# Changes to a nanobody designed against a GAF domain-containing protein

The target is a GAF domain-containing protein from unclassified Psychrosphaera.

Target sequence: MHEFLNDIVALRMKLGFETAIISKVLDRNYYIEVCQSDHISINKGDIFNLEDTYCQKVISAKQIVTYNSVEKNQHRTLHPAYKLVQLLSYIGCPIYKDGVIWGTLNFSSTAYRHKPLVLEEIEYVTNLAEKISLYLDT

Starting nanobody, numbered sequentially along the chain: QVQLQESGGGLVQPGGSLRLSCAASGDYSSIRAQGWYRQSPGKQRELVATIMTRGSTIHVYSVKGRFTISRENAKNAWYLQMNSLKPEDTGVYYCHAVDRDDDDSWGQGTQVTVSS

This is the structural model for those sequences.
């Protein structure tokens, strides 16, 4: 996964996110494969519970998920990713290996987005996730 | 749900160290994550570090390599070891917990002042 580091850094900066992650998901475990961030420190090989991440929805719905603004004061049961890391914006896309969800490509920030992601920006994320998926199938 | 009390703040010279402690009382078996926040003068409260049930930690980059969060489940306590302190670390430090119902609890805060 290190070979995608330049691609995810470039896309993170292009989209204006603070953090980019490639994760592997297995049995509700969330493994950090790559993390590039100008805000938080997470290391390759760190393990989190899937349910503590916004990626839980990506895995369960098997589709791209976007959050442009997570409203703090409207939620008694705010998602742990908001409460623990203050993530206010997010885009996550599944990565597949042999037709099965292997993990996610995701981007996040502690700032909300003033403009929703447009289709072209979403396609940049899905295209990179497809590139990673093709790599895993080799 | 739980009541949190910080201790270990104080006045320290630049380059010094402090260890903050958070003691939890009440139903701490319900806690799914613990952390530390700080509020510097004129700024909003910000994350410093958090530790998850599984022991994985997240630190903000401004404290990376200088601060370490840790936990002692037998004592229902967690800690922030702060080394190589800088004047910009000055602020009120709050311990924070999130329970299984995603309700937060906060301590009252402890002052940390880094000054010559």
């Amino acid at each position: 996964m290190h070979e995608f580091l330049n691609d995810i850094v470039a896309l993170r900066m292009k989209l204006g996110f603070e953090t980019a992650i490639i994760s592997k998901v297995l049995d509700r475990n969330y493994y950090i494969e790559v993390c590039q961030s100008d805000h938080i420190s997470i290391n390759k090989g760190d393990i989190f519970n899937l349910e503590d991440t916004y990626c839980q929805k990506v895995i369960s719905a098997k589709q791209i998920v976007t959050y442009n603004s997570v409203e703090k004061n409207q939620h008694r049961t705010l998602h742990p990713a908001y409460k623990l890391v203050q993530l206010l914006s997010y885009i996550g896309c599944p990565i597949y290996k042999d037709g099965v969800i292997w993990g996610t490509l995701n981007f996040s920030s502690t700032a909300y987005r003033h403009k929703p992601l447009v289709l072209e920006e979403i396609e940049y994320v899905t295209n990179l996730a497809e590139k990673i998926s093709l790599y895993l199938d080799t | 749900q739980v009541q949190l009390q910080e201790s270990g703040g104080g006045l320290v010279q630049p380059g010094g160290s402090l260890r903050l402690s958070c003691a939890a009382s009440g139903d701490y078996s319900s806690i799914r994550a613990q952390g530390w926040y700080r509020q510097s003068p004129g700024k909003q409260r910000e994350l410093v570090a958090t530790i998850m049930t599984r022991g994985s930690t997240i630190h903000v980059y401004s404290v990376k390599g200088r601060f370490t969060i840790s936990r002692e489940n037998a004592k229902n306590a967690w800690y922030l070891q702060m080394n190589s302190l800088k004047p910009e670390d000055t602020g009120v430090y709050y311990c924070h917990a999130v329970d299984r119902d995603d309700d937060d609890s906060w301590g009252q805060g402890t002052q940390v002042t880094v000054s010559s």

All structures and binding effects described here are predicted by computation, and none is measured in a laboratory.

Step 1. S56V + D102V leaves predicted affinity essentially unchanged. In the binder's CDR2, Ser56 hydrogen-bonds to the backbone of target Ile47 and rests against Phe48. Valine has no hydroxyl for that bond, but keeps Phe48 and reaches target Asp46. In CDR3, Val102 loses the aspartate's contact with target Pro80 while retaining a backbone hydrogen bond to Lys83. Losses and gains may cancel, and the starting design remains the parent.

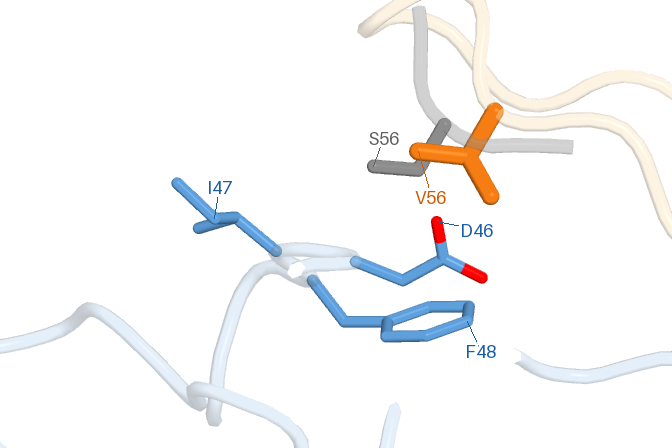
S56V beside target Asp46, Ile47 and Phe48, with the old side chain in gray, the new one in orange and target residues in blue. Dashes in these pictures mark polar contacts in a single prediction; the discussion ignores those that don't recur across predictions.

Step 2. I58L + D102V ranks far worse than the parent. Binder Ile58, in CDR2, sits against a hydrophobic patch formed by target Ile40, Ile42, Phe48 and Val85. The variant cannot be placed reliably on the target, so its contacts are unknown. Because D102V is tolerated in step 1, suspicion falls on the leucine, which has the volume of isoleucine but branches one carbon farther out. Neither change is kept.

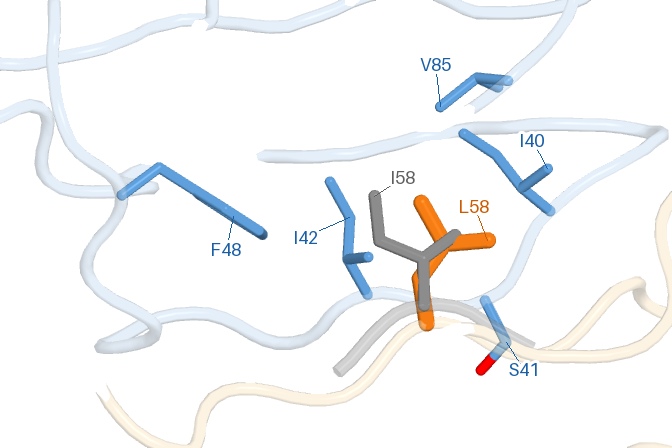
I58L with target Ile40, Ile42, Phe48 and Val85.

Step 3. T50Y + H96D ranks about level with the parent. Binder Thr50, in CDR2, only grazes target Leu84, whereas the larger tyrosine lies against it. In CDR3, His96 has a marginal contact with target Lys83, and aspartate finds no stable partner despite its complementary charge. Meanwhile binder Tyr37 loses its contacts with target Lys83 and Gln86, and binder Val98 leaves Leu84. The new packing seems to come at the expense of existing contacts, and the parent stands.

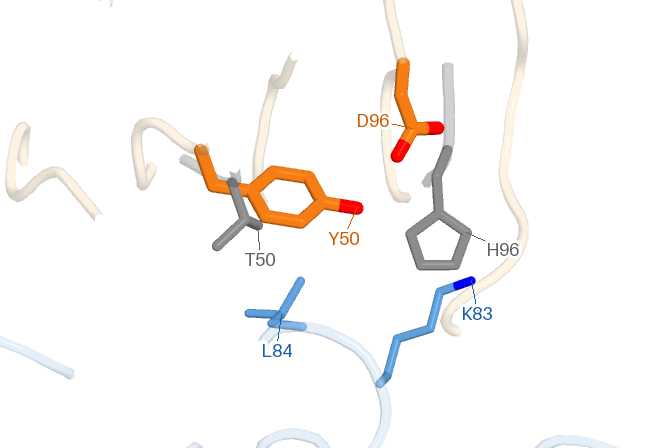
T50Y + H96D with target Lys83 and Leu84.

Step 4. I58L + D104Y brings a large predicted loss and is discarded. Again no dependable model of the complex emerges. Tyrosine cannot form the salt bridge that binder Asp104, in CDR3, makes with target Lys83, which may contribute. However, I58L now appears in two such results with different partners, suggesting that the hydrophobic patch is sensitive to side-chain shape.

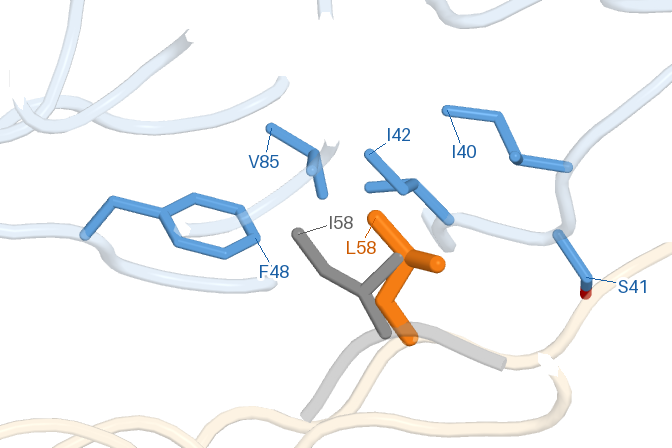
I58L among target Ile40, Ser41, Ile42, Phe48 and Val85.

Step 5. With A33I + D104E, predicted affinity stays about the same. Isoleucine at binder position 33, in CDR1, touches target Leu84, as alanine does. The longer Glu104 still lies along target Lys83 but lacks the aspartate's salt bridge. Elsewhere, binder Tyr37 gains a hydrogen bond to the Leu84 backbone, and binder Asp102 loses target Pro80. The pair is not carried forward.

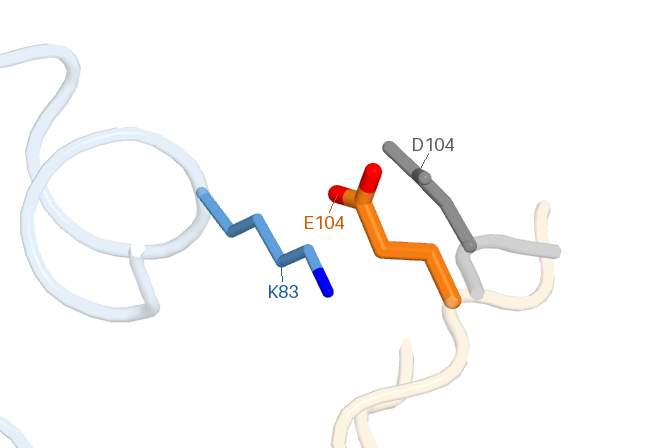
D104E beside target Lys83.

Step 6. R32Y + T50E ranks neither better nor worse. Binder Arg32, in CDR1, forms a salt bridge with target Asp52. Tyrosine exchanges this for ring contacts with target Asp52, Pro80 and Leu84. Binder Glu50 also reaches Leu84, while binder Ala33 loses it and Tyr37 again parts from target Lys83 and Gln86. Broader packing may offset the missing ion pair, and the parent is retained.

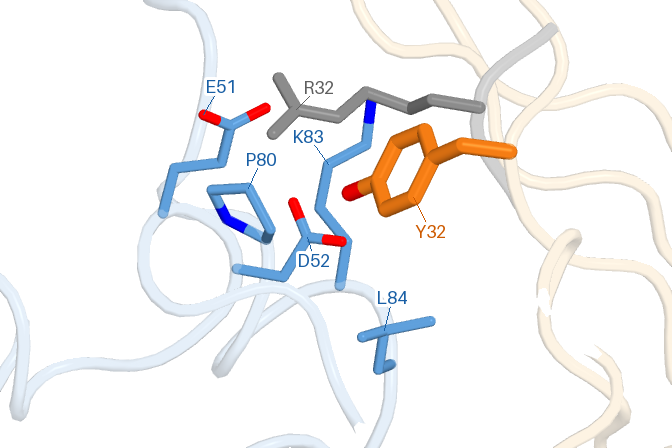
R32Y with target Glu51, Asp52, Pro80, Lys83 and Leu84.

Step 7. R54L + D104E is expected to enhance affinity. Binder Arg54, in CDR2, hydrogen-bonds to target Asn29 and lies across Ile47 and Asn49. Leucine gives up the hydrogen bond, keeps the other two contacts and adds Phe48, plausibly because a compact nonpolar group suits this largely hydrophobic stretch of strand. Glu104 again touches target Lys83 without a salt bridge. Step 5 makes the leucine the likelier source of the gain, although it is not tested alone. This design becomes the parent.

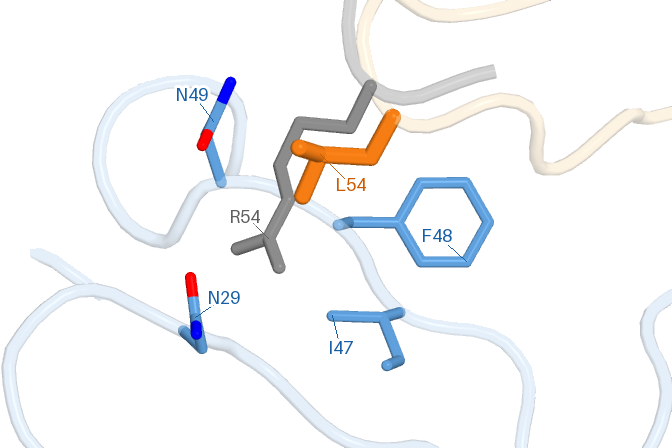
R54L with target Asn29, Ile47, Phe48 and Asn49.

Step 8. Predicted affinity is far lower for R32D + S56I, which is set aside. In the new parent, binder Arg32 pairs with both Glu51 and Asp52 of the target and touches Pro80. Aspartate would bring a negative charge to these two carboxylates, and Ile56 cannot reproduce the serine's hydrogen bond to target Ile47. The variant's position on the target is too uncertain to confirm either effect, but repulsion is the stronger suspect, since valine is tolerated at position 56.

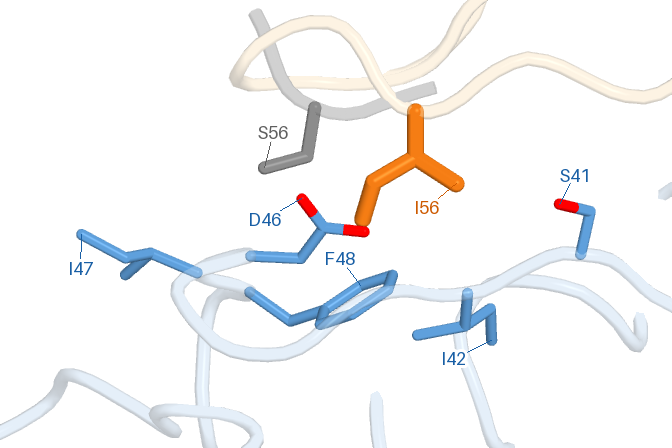
S56I near target Asp46, Ile47 and Phe48.

Step 9. R100K + E104K is inferior to the parent and is dropped. Binder Arg100, in CDR3, forms a salt bridge with target Glu51, whereas lysine, with the same charge, holds no lasting contact. Lys104 still touches target Lys83, now setting like charges side by side. Binder Ile58 also loses target Val85. Either change could account for the predicted loss.

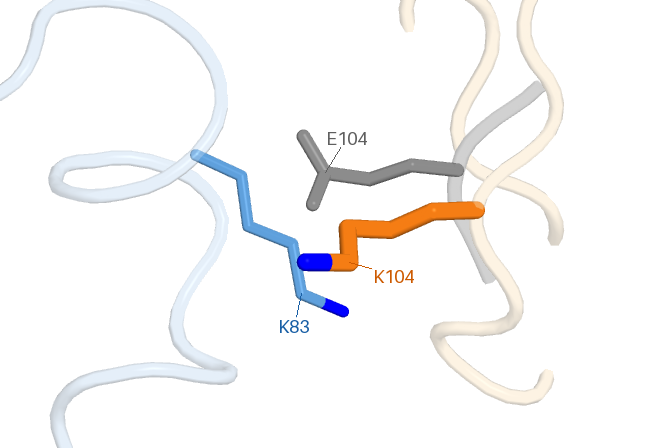
E104K beside target Lys83.

Step 10. E104N alone is expected to reduce affinity. Binder Glu104 lies along target Lys83, but the shorter, neutral asparagine scarcely reaches it. Together with step 9, this suggests that an acidic side chain suits the position even without a direct salt bridge. Glutamate stays.

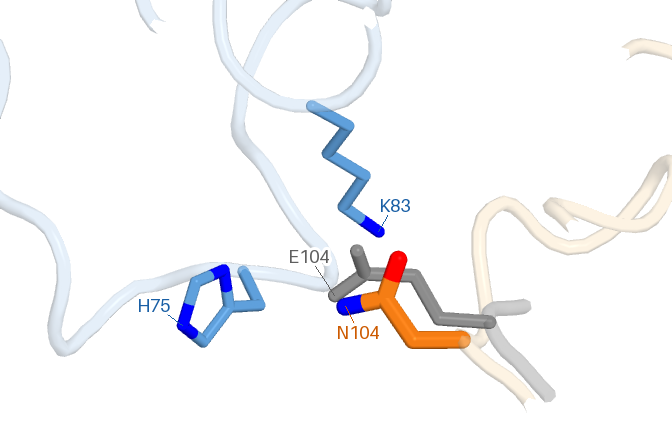
E104N with target His75 and Lys83.

Step 11. S56P makes no appreciable difference to the ranking. Proline replaces the serine's hydrogen bond to the target Ile47 backbone with packing across Asp46, Ile47 and Phe48, while binder Ile58 loses target Val85. As with valine in step 1, a small nonpolar side chain appears able to substitute for that bond. The parent keeps its serine.

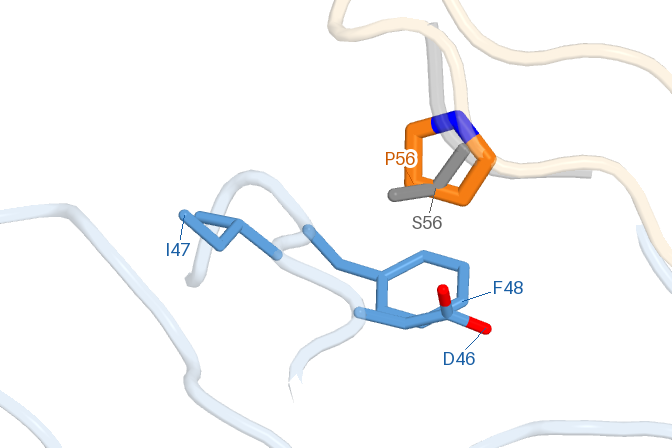
S56P with target Asp46, Ile47 and Phe48.

Step 12. For R32D + T57H the predicted loss is large, and neither change survives. Binder Thr57, in CDR2, only brushes target Ser41 and Asp46, and the histidine's effect is unknown because no reliable bound arrangement is found. R32D is shared with step 8, which strengthens the inference that an acid is poorly suited to face target Glu51 and Asp52.

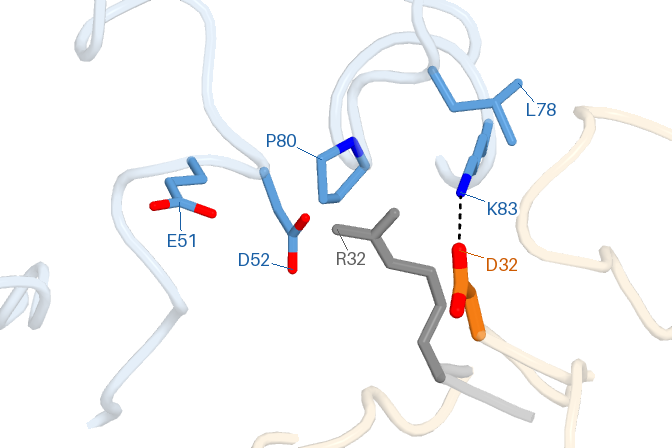
R32D with target Glu51, Asp52 and Pro80.

Step 13. R32Y + L54F ranks much worse than the parent and is rejected. Binder Tyr32 touches target Asp52 and Pro80 but forfeits both salt bridges, and it misses the Leu84 contact seen in step 6. Binder Phe54 keeps target Ile47 and Phe48 while trading Asn49 for Asn29. Farther away, binder Ile58 loses target Val85 and binder Val98 loses Leu84. The larger ring at 54 may unsettle the fit, or Arg32 may matter more in this parent; the two cannot be separated.

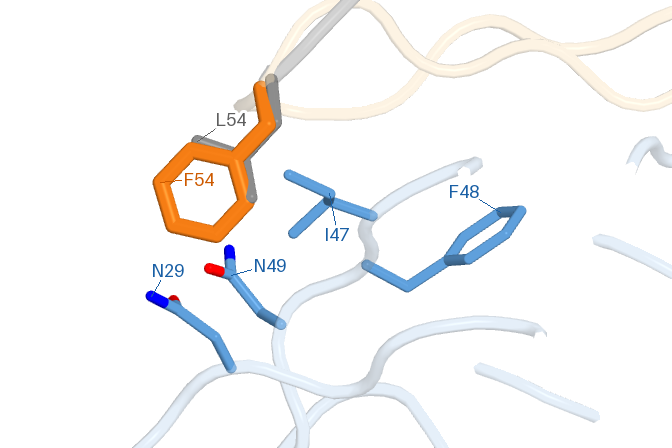
L54F with target Asn29, Ile47, Phe48 and Asn49.

Step 14. M52Y + V98I yields a predicted gain and becomes the parent. In the binder's CDR2, Tyr52 preserves the methionine's contacts with target Phe48 and Leu84 and extends to Asp52. In CDR3, Ile98 keeps Leu84 and adds target Lys83. Binder Tyr37 gains a hydrogen bond to the Leu84 backbone, although binder Ile58 loses target Val85. Fuller packing around Leu84 is a reasonable explanation, with the credit belonging to the pair.

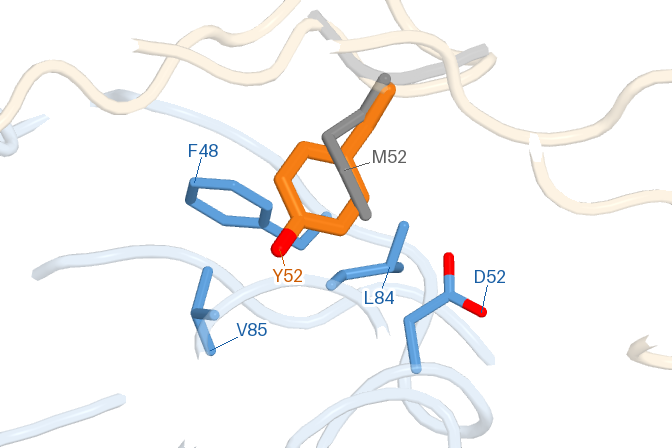
M52Y with target Phe48, Asp52, Leu84 and Val85.

Step 15. A33I is far superior to the parent in predicted affinity and is kept. Both alanine and isoleucine touch target Leu84, and the larger side chain may cover it more completely. The contacts do not explain the size of the gain: none is added, and binder Tyr37, Thr50 and Ile98 lose contacts with target Gln86, Leu84 and Lys83, respectively. Since A33I brings no net benefit alongside D104E in step 5, its value probably depends on the intervening changes at positions 52, 54 or 98.

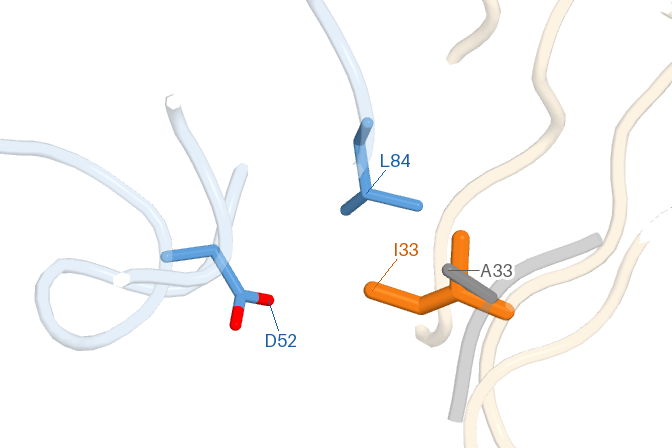
A33I with target Asp52 and Leu84.

The best design overall carries A33I + M52Y + R54L + V98I + D104E. It ranks far better than the starting nanobody, and its interface is predicted with confidence.

Final sequence: QVQLQESGGGLVQPGGSLRLSCAASGDYSSIRIQGWYRQSPGKQRELVATIYTLGSTIHVYSVKGRFTISRENAKNAWYLQMNSLKPEDTGVYYCHAIDRDDDESWGQGTQVTVSS

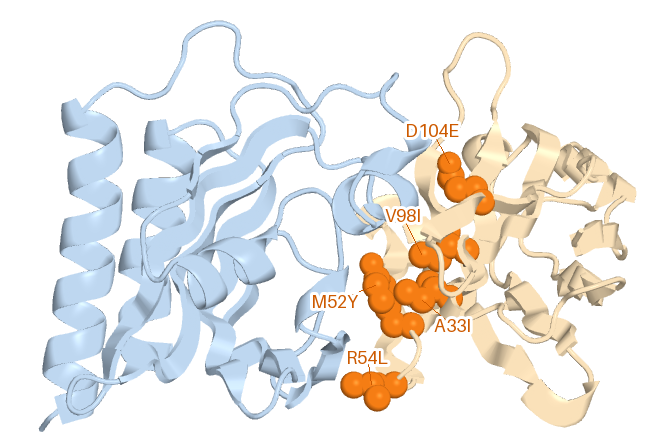
The final complex, with the target in pale blue, the binder in pale orange and side chains that differ from the start as orange spheres.

For this target, the predictions favor close nonpolar packing around Leu84 and Phe48. Binder Ile33, Tyr52 and Ile98 together surround Leu84. Leucine at binder position 54 covers target Ile47 to Asn49, and isoleucine at 58 fits target Ile40, Ile42 and Phe48. Position 56 accepts serine, valine or proline. Among charged residues, the predictions favor arginine at binder position 32, facing target Glu51 and Asp52, and an acid at 104, beside target Lys83. Hydrogen bonds from binder Tyr37, Arg45, Leu47, His59, Tyr61 and Asp102 complete the modelled interface, though most of these positions are untested.

The predictions argue most strongly against aspartate at binder position 32 and leucine at 58, each seen in two large losses, albeit always with a second change. Asparagine at 104 is unfavorable on its own, and the pairs R100K + E104K and R32Y + L54F are also best avoided. Larger side chains at position 50 add contact with target Leu84 but no predicted benefit in the pairs tried.